# Reshaping a minibinder against an Arenimonas DUF6265 protein

The starting design was a 73-residue minibinder, and its target was a DUF6265 domain-containing protein from Arenimonas. All structures and outcomes described here were computed, and none was measured in an experiment.

Target sequence: MPTTETLIRPACLAMLLLVAPCRAADTDPARPDLSWLVGDWCSPAGQTRIEEHWLLRGGVLLGLGASTRGDKLTDFEYTRIEPRGTGWVFIAQPGGAPPTEFAQADSHGQRVDFRNLAHDFPQRVSYWRDDTGLHAEIAGPGRDGEQRIGFDYTACPAD

Starting binder: MMIMKMFASAFANPAKQEKLRKALKENGVDPGKGVDPEVVDGLDEETKEKIYNEADMSREQVLFMVLFLKSMR

Predicted structure:
């Protein structure tokens, strides 16, 4: 009776169906190209140094943020930017905490904006690149209107 | 960038708050009515570095603490 498990074994046909969906996501032209974010990015010289390191692997941007003061690590953050639908999602884990997600809001040229209106602060995360380097901004509502904190980077010095 | 979630316990430390208030005051920034992060971030580099050193805090820690203290007024 339930010993006819042979009908459960059209495995070859099921395996063939699994191949097709993966290829569709790889060719979506609506998703903006964020490869301009890739690199090793450092704040200006000083006692406090902020680094962001971004690499692209398997269609995902993997990020690592670190803040140091002198020779002491003061903060770190795991980040990634993953495909979602026709855009991206920015996912942050400050200090390795549970993730907070910010969905792509806008993108043009070498600029991308992410948003999470359910978060208290920040509600917006932005990255852009220009002739002076890589720039980031976090923003959200404050008591007296919108508050913004900016970050300006150039390529990290060679070791 | 460093996305810091504003946890009350991280910024509710009275000793750290007082250390920052003292550093701001000693460098010509009135902490009494609340301070915008942009006011601190707009100071010259030498003054900002003195504040960071005296508070024993990074730039982003100072800016987030200032934002936190302002929201509590």
């Amino acid at each position: 009776m339930p010993t006819t498990e042979t009908l459960i074994r059209p495995a070859c046909l099921a395996m063939l169906l699994l191949v097709a969906p993966c290829r569709a996501a790889d060719t979506d032209p609506a998703r903006p190209d964020l490869s301009w974010l890739v690199g090793d990015w450092c704040s200006p010289a000083g006692q406090t140094r902020i680094e962001e390191h971004w690499l692209l692997r398997g269609g995902v941007l993997l990020g690592l943020g670190a803040s140091t003061r002198g020779d002491k690590l003061t903060d770190f953050e795991y980040t990634r930017i993953e495909p979602r639908g026709t855009g991206w999602v920015f996912i942050a884990q400050p200090g390795g905490a549970p993730p907070t997600e910010f969905a792509q809001a806008d993108s043009h040229g070498q600029r991308v904006d992410f948003r999470n209106l359910a978060h208290d602060f920040p509600q917006r995360v932005s990255y852009w690149r220009d002739d002076t380097g890589l720039h980031a901004e976090i923003a959200g509502p404050g008591r007296d209107g919108e508050q913004r904190i900016g970050f300006d980077y150039t390529a990290c010095p060679a070791d | 960038m460093m996305i810091m979630k504003m946890f009350a316990s991280a910024f509710a430390n009275p000793a750290k708050q007082e250390k920052l208030r003292k550093a701001l005051k000693e460098n010509g920034v009135d902490p009494g009515k609340g301070v915008d992060p942009e006011v601190v971030d707009g100071l010259d580099e030498e003054t900002k570095e003195k504040i960071y050193n005296e508070a024993d805090m990074s730039r982003e820690q100072v800016l987030f603490m200032v934002l936190f203290l302002k929201s509590m007024r």

The binder met the target's strands mainly through two segments. In its N-terminal loop, M1 lay against target V125, Y127, A136, I138 and F151, M2 against the strand residues around F76, and I3 against E77, F90 and P122. Along its helix 4, L63, F64 and L67 covered target F121, I138, Q147 and I149. Nearer the C-terminus, binder K70 and R73 reached the target loop bearing R143 and D144.

Each round tested substitutions on the template, meaning the best design so far. Substitutions always refer to binder residues.

## Helix 4 and the N-terminal loop

In round 1, predicted binding improved greatly after K5E/D36N/L67I. In the binder's N-terminal loop, E5 packed against target P94, whereas lysine had found no steady partner. Loop residue D36 had sat near the target's like-charged D144, and neutral asparagine, which only grazed Q147, plausibly relieved that repulsion. On helix 4, I67 kept leucine's contacts with target F121 and Q147, added I149 and made a backbone hydrogen bond with R143.

Nearby, binder P37 gained packing on target I149, and binder F64 and F68 on target F121. F64 left target I138 and I149, however, and binder N53 lost its hydrogen bond to target Q47. No single substitution could be credited, and all three entered the template.

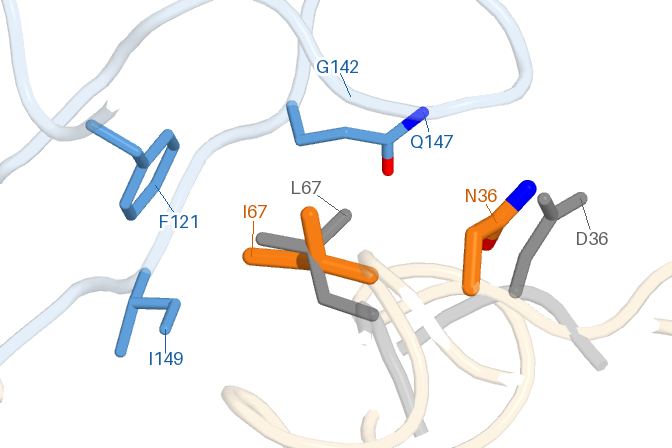
L67I and D36N with target F121, G142, Q147 and I149, with old side chains gray, new ones orange and target residues blue, as in all close-ups. Here and below, any dashes link polar atoms that lie close in one sampled model; the discussion ignores those that don't recur across predictions.

Round 2 tried F64V, and the predicted verdict was an impaired binder. From helix 4, phenylalanine had packed against target F121, while valine barely reached I149. The smaller side chain probably left this hydrophobic patch underfilled, and a new backbone hydrogen bond from binder M2 to target E77 did not make up for it. F64 stayed.

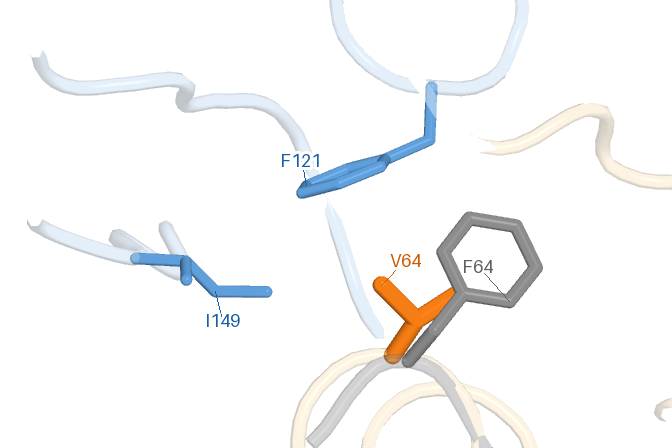
F64V with target F121 and I149.

Round 3's I3Y/M6I/I67E was worth a look because it severely impaired predicted binding. The variant could not be placed reliably on the target. I3 had packed against target E77, P122, V125 and I138, where tyrosine may have been too bulky, while M6 had lacked a steady contact. Glutamate at 67 would bring a charge against target F121 and I149. Either clash was plausible, but neither was isolated, and the set was dropped.

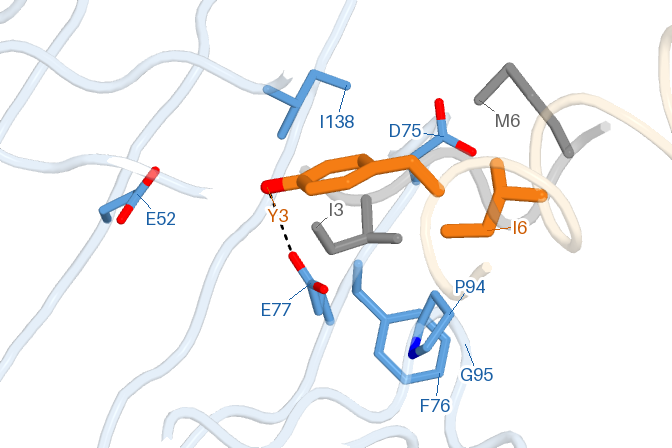
I3Y and M6I with target residues including E52, F76, E77, P94 and I138.

Round 4 compared G34M/R59I/S71D with the template, and the template was by far the better predicted binder. No dependable bound arrangement emerged. R59, on helix 4, had hydrogen-bonded to the backbone of target G150, which an isoleucine side chain cannot do. Binder G34 had only brushed target D144, and S71 had held no steady contact. Lost loop flexibility at 34 or the new charge at 71 could also have contributed.

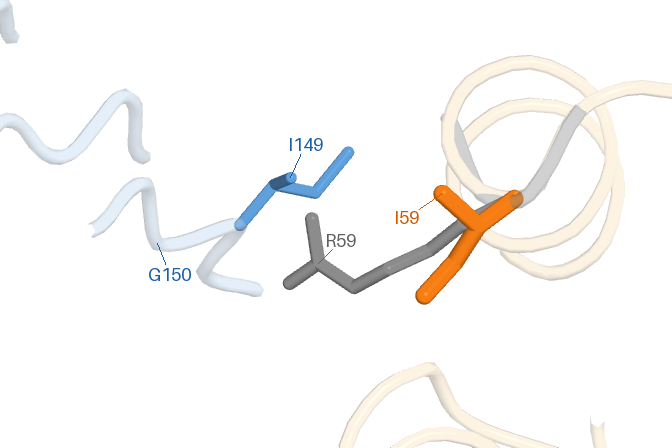
R59I, laid onto the template's pose, with target I149 and G150.

Once M1K/M6H/I67W was in the sequence in round 5, predicted affinity was far lower. The variant's position on the target became uncertain. Binder M1 had filled a largely hydrophobic site while its backbone bonded to target E52 and Y127, and lysine would probably bury a charge there. Tryptophan may have crowded the space I67 occupied beside target F121, and histidine replaced the uncommitted M6. The template was kept.

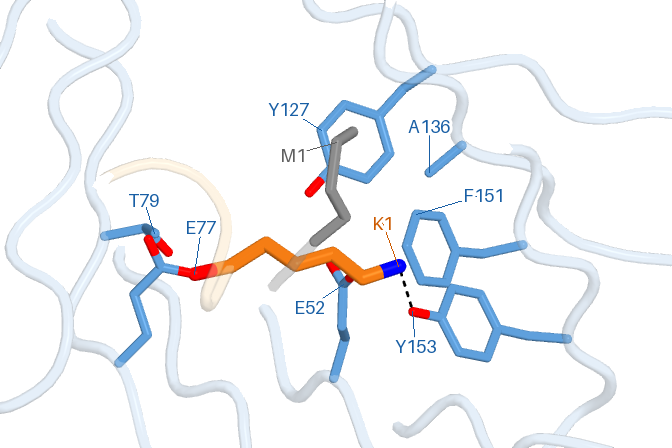
M1K with target residues including E52, Y127, A136 and F151.

In round 6, predicted binding deteriorated sharply after V66Q alone. This helix 4 valine had made no steady contact with the target, yet the variant had no convincing bound pose, so the contacts did not explain the loss. Valine may have supported the binder's own fold in a way that polar glutamine could not. It was retained.

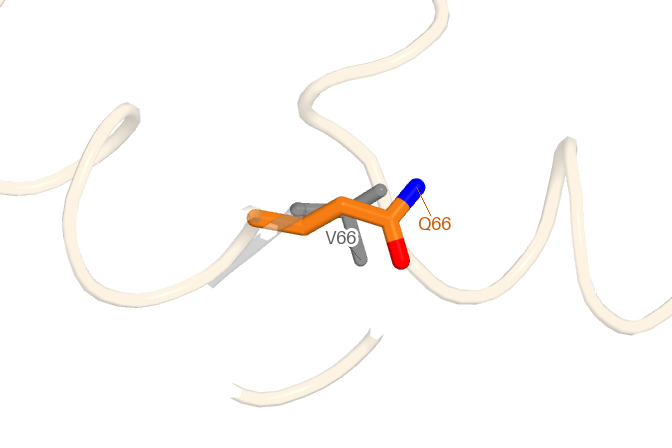
V66Q, with no target residue close enough to be drawn.

## The R143 loop and the N-terminal contacts

Round 7 tried K70Q, and the predicted verdict was an improved binder. Near the end of helix 4, K70 had by now only grazed target R143, whereas glutamine hydrogen-bonded to target Q147. A neutral amide, able to donate and accept hydrogen bonds, apparently suited this polar edge. Binder F64 also regained target I138 and I149, although I67 lost its backbone bond to target R143 and F68 left target F121. K70Q joined the template.

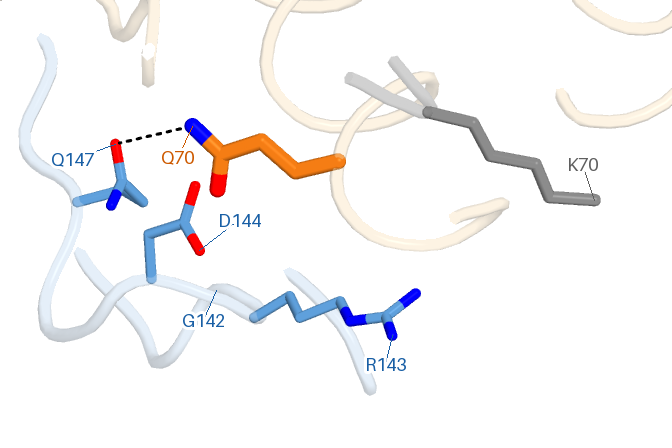
K70Q, with the old binder laid onto the new pose, beside target G142, R143, D144 and Q147.

Round 8's M6K deserved a look because it impaired predicted binding. Neither side chain at this loop position held a steady target contact, and binder M2 even gained packing on target A66. The contacts offered no explanation, and M6 stayed.

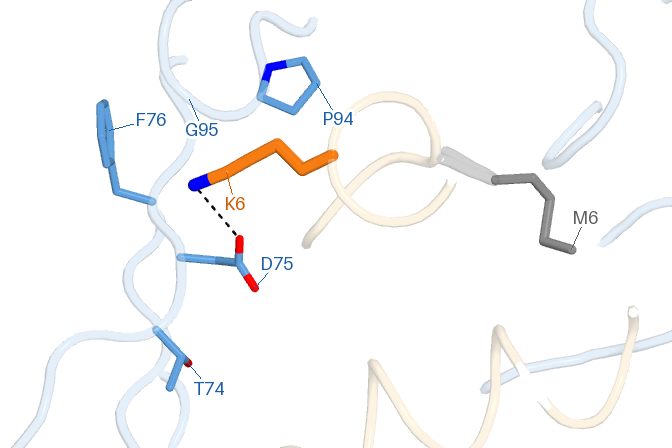
M6K, with the old binder laid onto the new pose, near target T74, D75, F76, P94 and G95.

Between the template and round 9's M4L/E5K/M6K, neither was the clearly better predicted binder. Binder M4 had skimmed target P122, and leucine instead skimmed P94, H119 and F121. Lysine at 5 traded glutamate's packing on target P94 for several glancing contacts, while K6 again found no steady partner. The cost of M6K did not show in this company, suggesting that its effect depended on its neighbours. The template was unchanged.

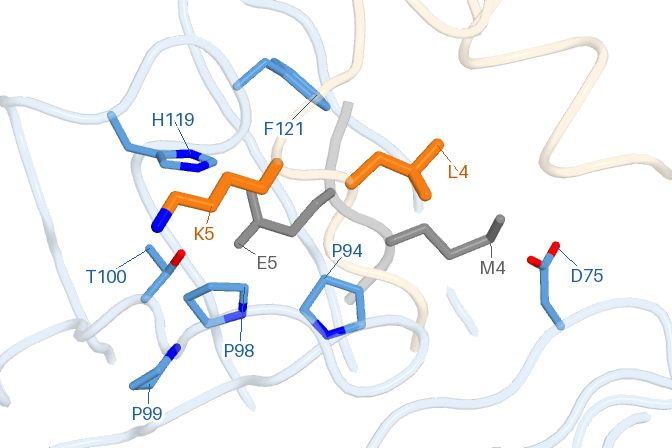
E5K and M4L with target residues including D75, P94, H119 and F121.

With M2D/N36F/L63R in place in round 10, expected affinity was far lower. The complex could not be modelled with confidence. L63, on helix 4, had packed against target I149, a nonpolar partner probably ill suited to arginine. Binder M2 had lightly touched target E77 and I138, so aspartate risked repulsion from E77. Phenylalanine added bulk where N36 had grazed target Q147. The causes could not be separated, and all three were discarded.

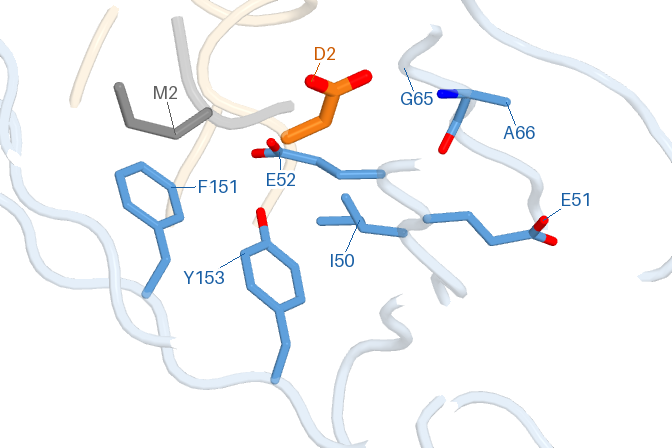
M2D with target residues including I50, E52, G65, A66 and F151.

In round 11, predicted binding remained comparable after M4L alone. Leucine packed against target D75 in place of methionine's faint contact with P122. Exchanging one hydrophobic side chain for another seemed to matter little at this loop position, and M4 was kept.

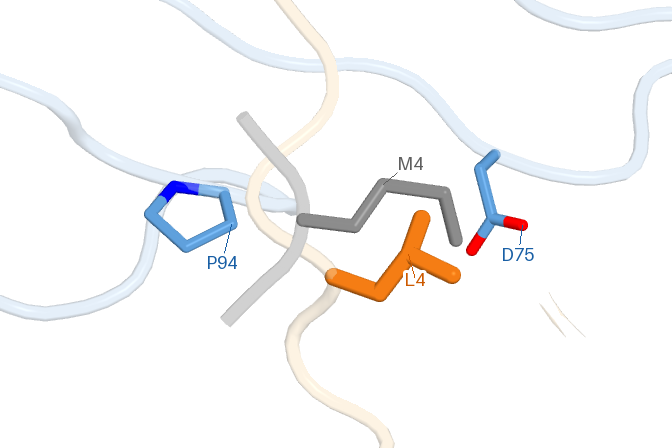
M4L with target D75 and P94.

Round 12 tried Q70L, and the predicted verdict was a weaker binder. Leucine made a backbone hydrogen bond to target R143, but its side chain could not replace glutamine's bond to Q147. Binder Q61 also lost a hydrogen bond to target D75. Together with round 7, this suggested that position 70 benefited from the amide itself, beyond simply losing a charge. Q70 remained.

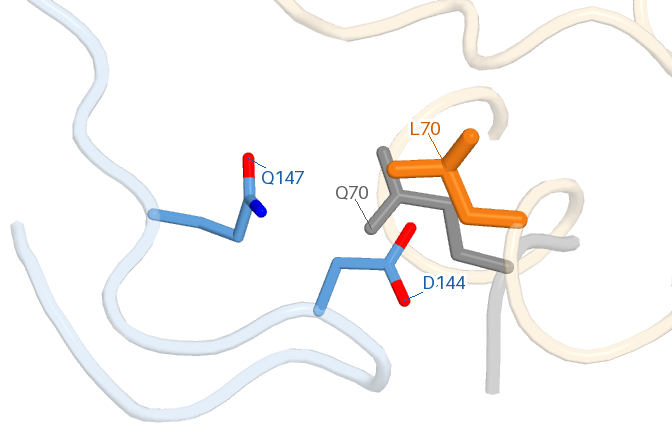
Q70L, with the old binder laid onto the new pose, beside target D144 and Q147.

Round 13's M2D/P37F/Q70K was notable for greatly impairing predicted binding. No trustworthy pose was found. Aspartate again replaced binder M2 near target E77, phenylalanine replaced the compact helix 2 proline that lay on target I149, and lysine displaced the glutamine bonded to target Q147. Earlier designs had docked with K70, so suspicion fell more on the other two substitutions, though neither was tested alone. None was kept.

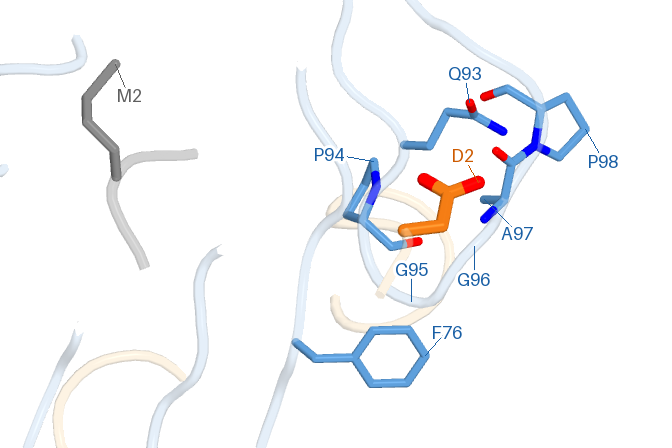
M2D, laid onto the template's pose, with target residues including F76, Q93, P94 and P98.

## The rim of the interface and the strand face

Of the template and round 14's M57F variant, the better predicted binder was the template. Position 57, in the loop before helix 4, barely met target R69 with either side chain. An aromatic ring can stack against arginine, but no such close contact appeared, and the reason for the decline was unclear.

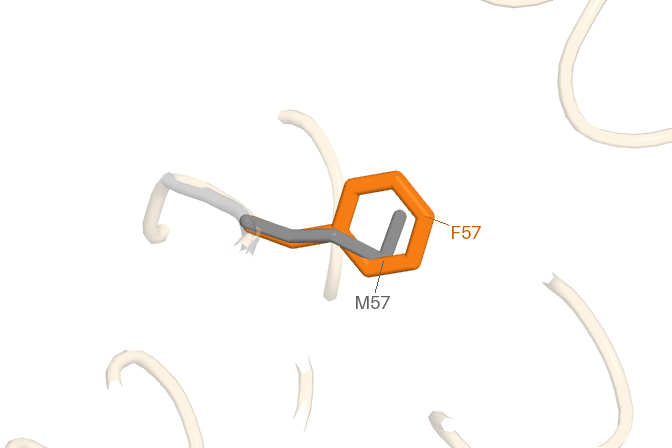
M57F, with no target residue near enough to be drawn.

Once M57W was introduced in round 15, predicted affinity was lower. Tryptophan likewise only brushed target R69. With both aromatics faring worse and no telling change in contacts, the binder's loop may simply have accommodated flexible methionine better. M57 stayed.

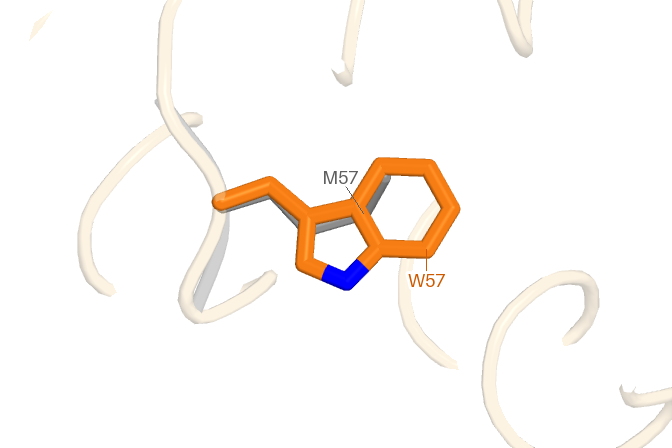
M57W, with no target residue within drawing range.

In round 16, predicted binding stayed about the same after I3L. Isoleucine had packed against target E77, A92 and P122, with a backbone hydrogen bond to E77. Leucine packed against target I138 instead, and binder Q61 lost its bond to target D75. The strand face seemed to offer more than one seat for an aliphatic side chain of this size. The template kept I3.

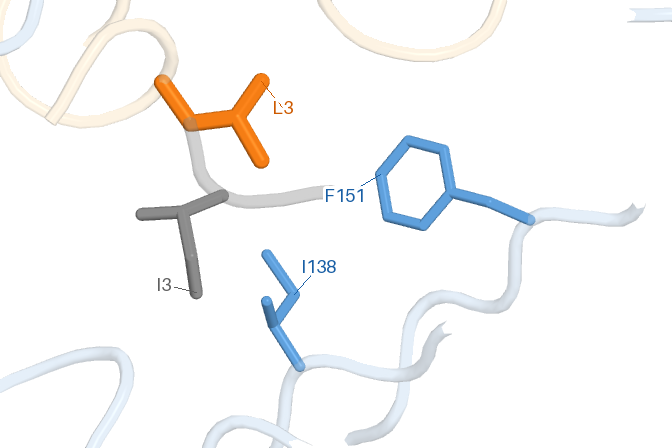
I3L, with the old binder laid onto the new pose, beside target I138 and F151.

Round 17 tried I67R/Q70R/R73Y, and the predicted verdict was a badly impaired binder. Its placement was unreliable. Arginines replaced both I67, which had packed on target F121, Q147 and I149, and Q70, the partner of target Q147. They may have been repelled by target R143. Tyrosine removed binder R73's own like-charge encounter with R143, but also its salt bridge to target D144. The set was rejected without any one cause being established.

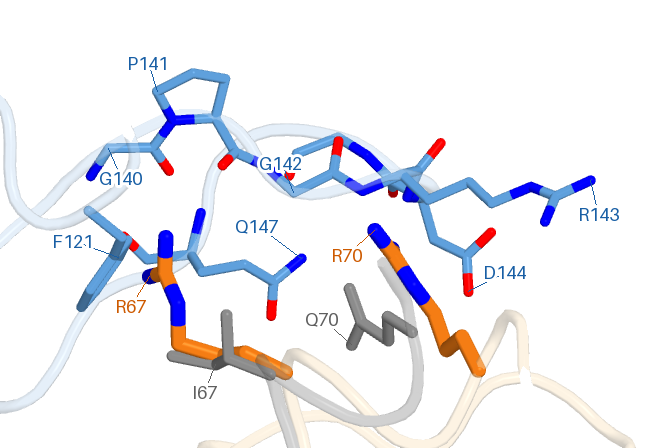
I67R and Q70R, laid onto the template's pose, with target residues including F121, R143, D144 and Q147.

Round 18's S71Y was worth a look because it improved predicted binding. Serine, on helix 4, had made no steady contact, whereas tyrosine packed against target G142 and R143. A flat ring can lie against glycine's exposed backbone and along an arginine side chain, which probably explained the gain. Binder M2 also gained packing on target A66, while I67 lost target I149. S71Y was carried forward.

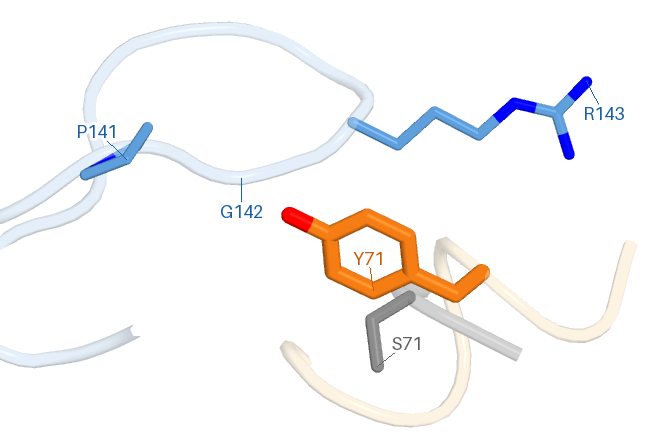
S71Y with target P141, G142 and R143.

## What the target asked of a binder

The best design overall carried K5E/D36N/L67I/K70Q/S71Y. Its predicted binding was far better than that of the start, and its interface was modelled with confidence.

Final binder: MMIMEMFASAFANPAKQEKLRKALKENGVDPGKGVNPEVVDGLDEETKEKIYNEADMSREQVLFMVIFLQYMR

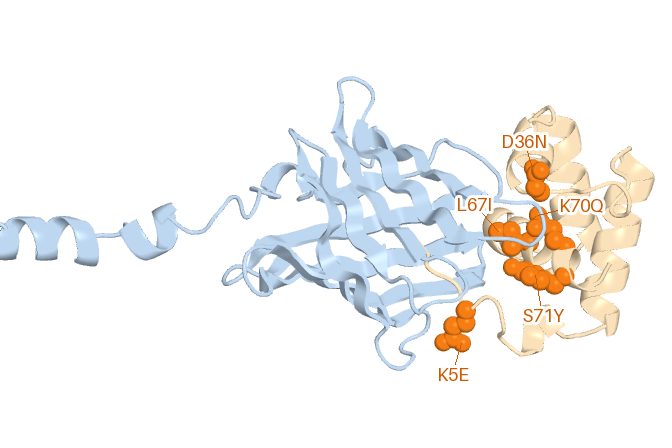
The whole final complex, with the target pale blue, the binder pale orange and the side chains that differ from the start as orange spheres.

The predictions favored two hydrophobic anchors. One was the binder's N-terminus, with M1 in the site around target Y127 and F151, M2 beside target F76, and isoleucine or leucine at 3. The other was helix 4, where L63, F64 and I67 covered target F121, I138 and I149. Evidence for a large side chain was most direct at position 64.

Around these anchors, the predictions favored glutamine at binder position 70 to pair with target Q147, and tyrosine at 71 to cover target G142 and R143. The best design also kept R59 bonded to the backbone of target G150 and R73 paired with target D144, and it carried a neutral residue at 36, although none of these was tested alone.

The predictions argued against shrinking F64, putting leucine at 70 or aromatics at 57, and introducing lysine at 6 by itself or glutamine at 66, even though V66 made no steady target contact. Every variant that put a charge at binder position 1, 2, 63 or 67 also fared far worse, always alongside other substitutions, so keeping those positions hydrophobic was the safest reading.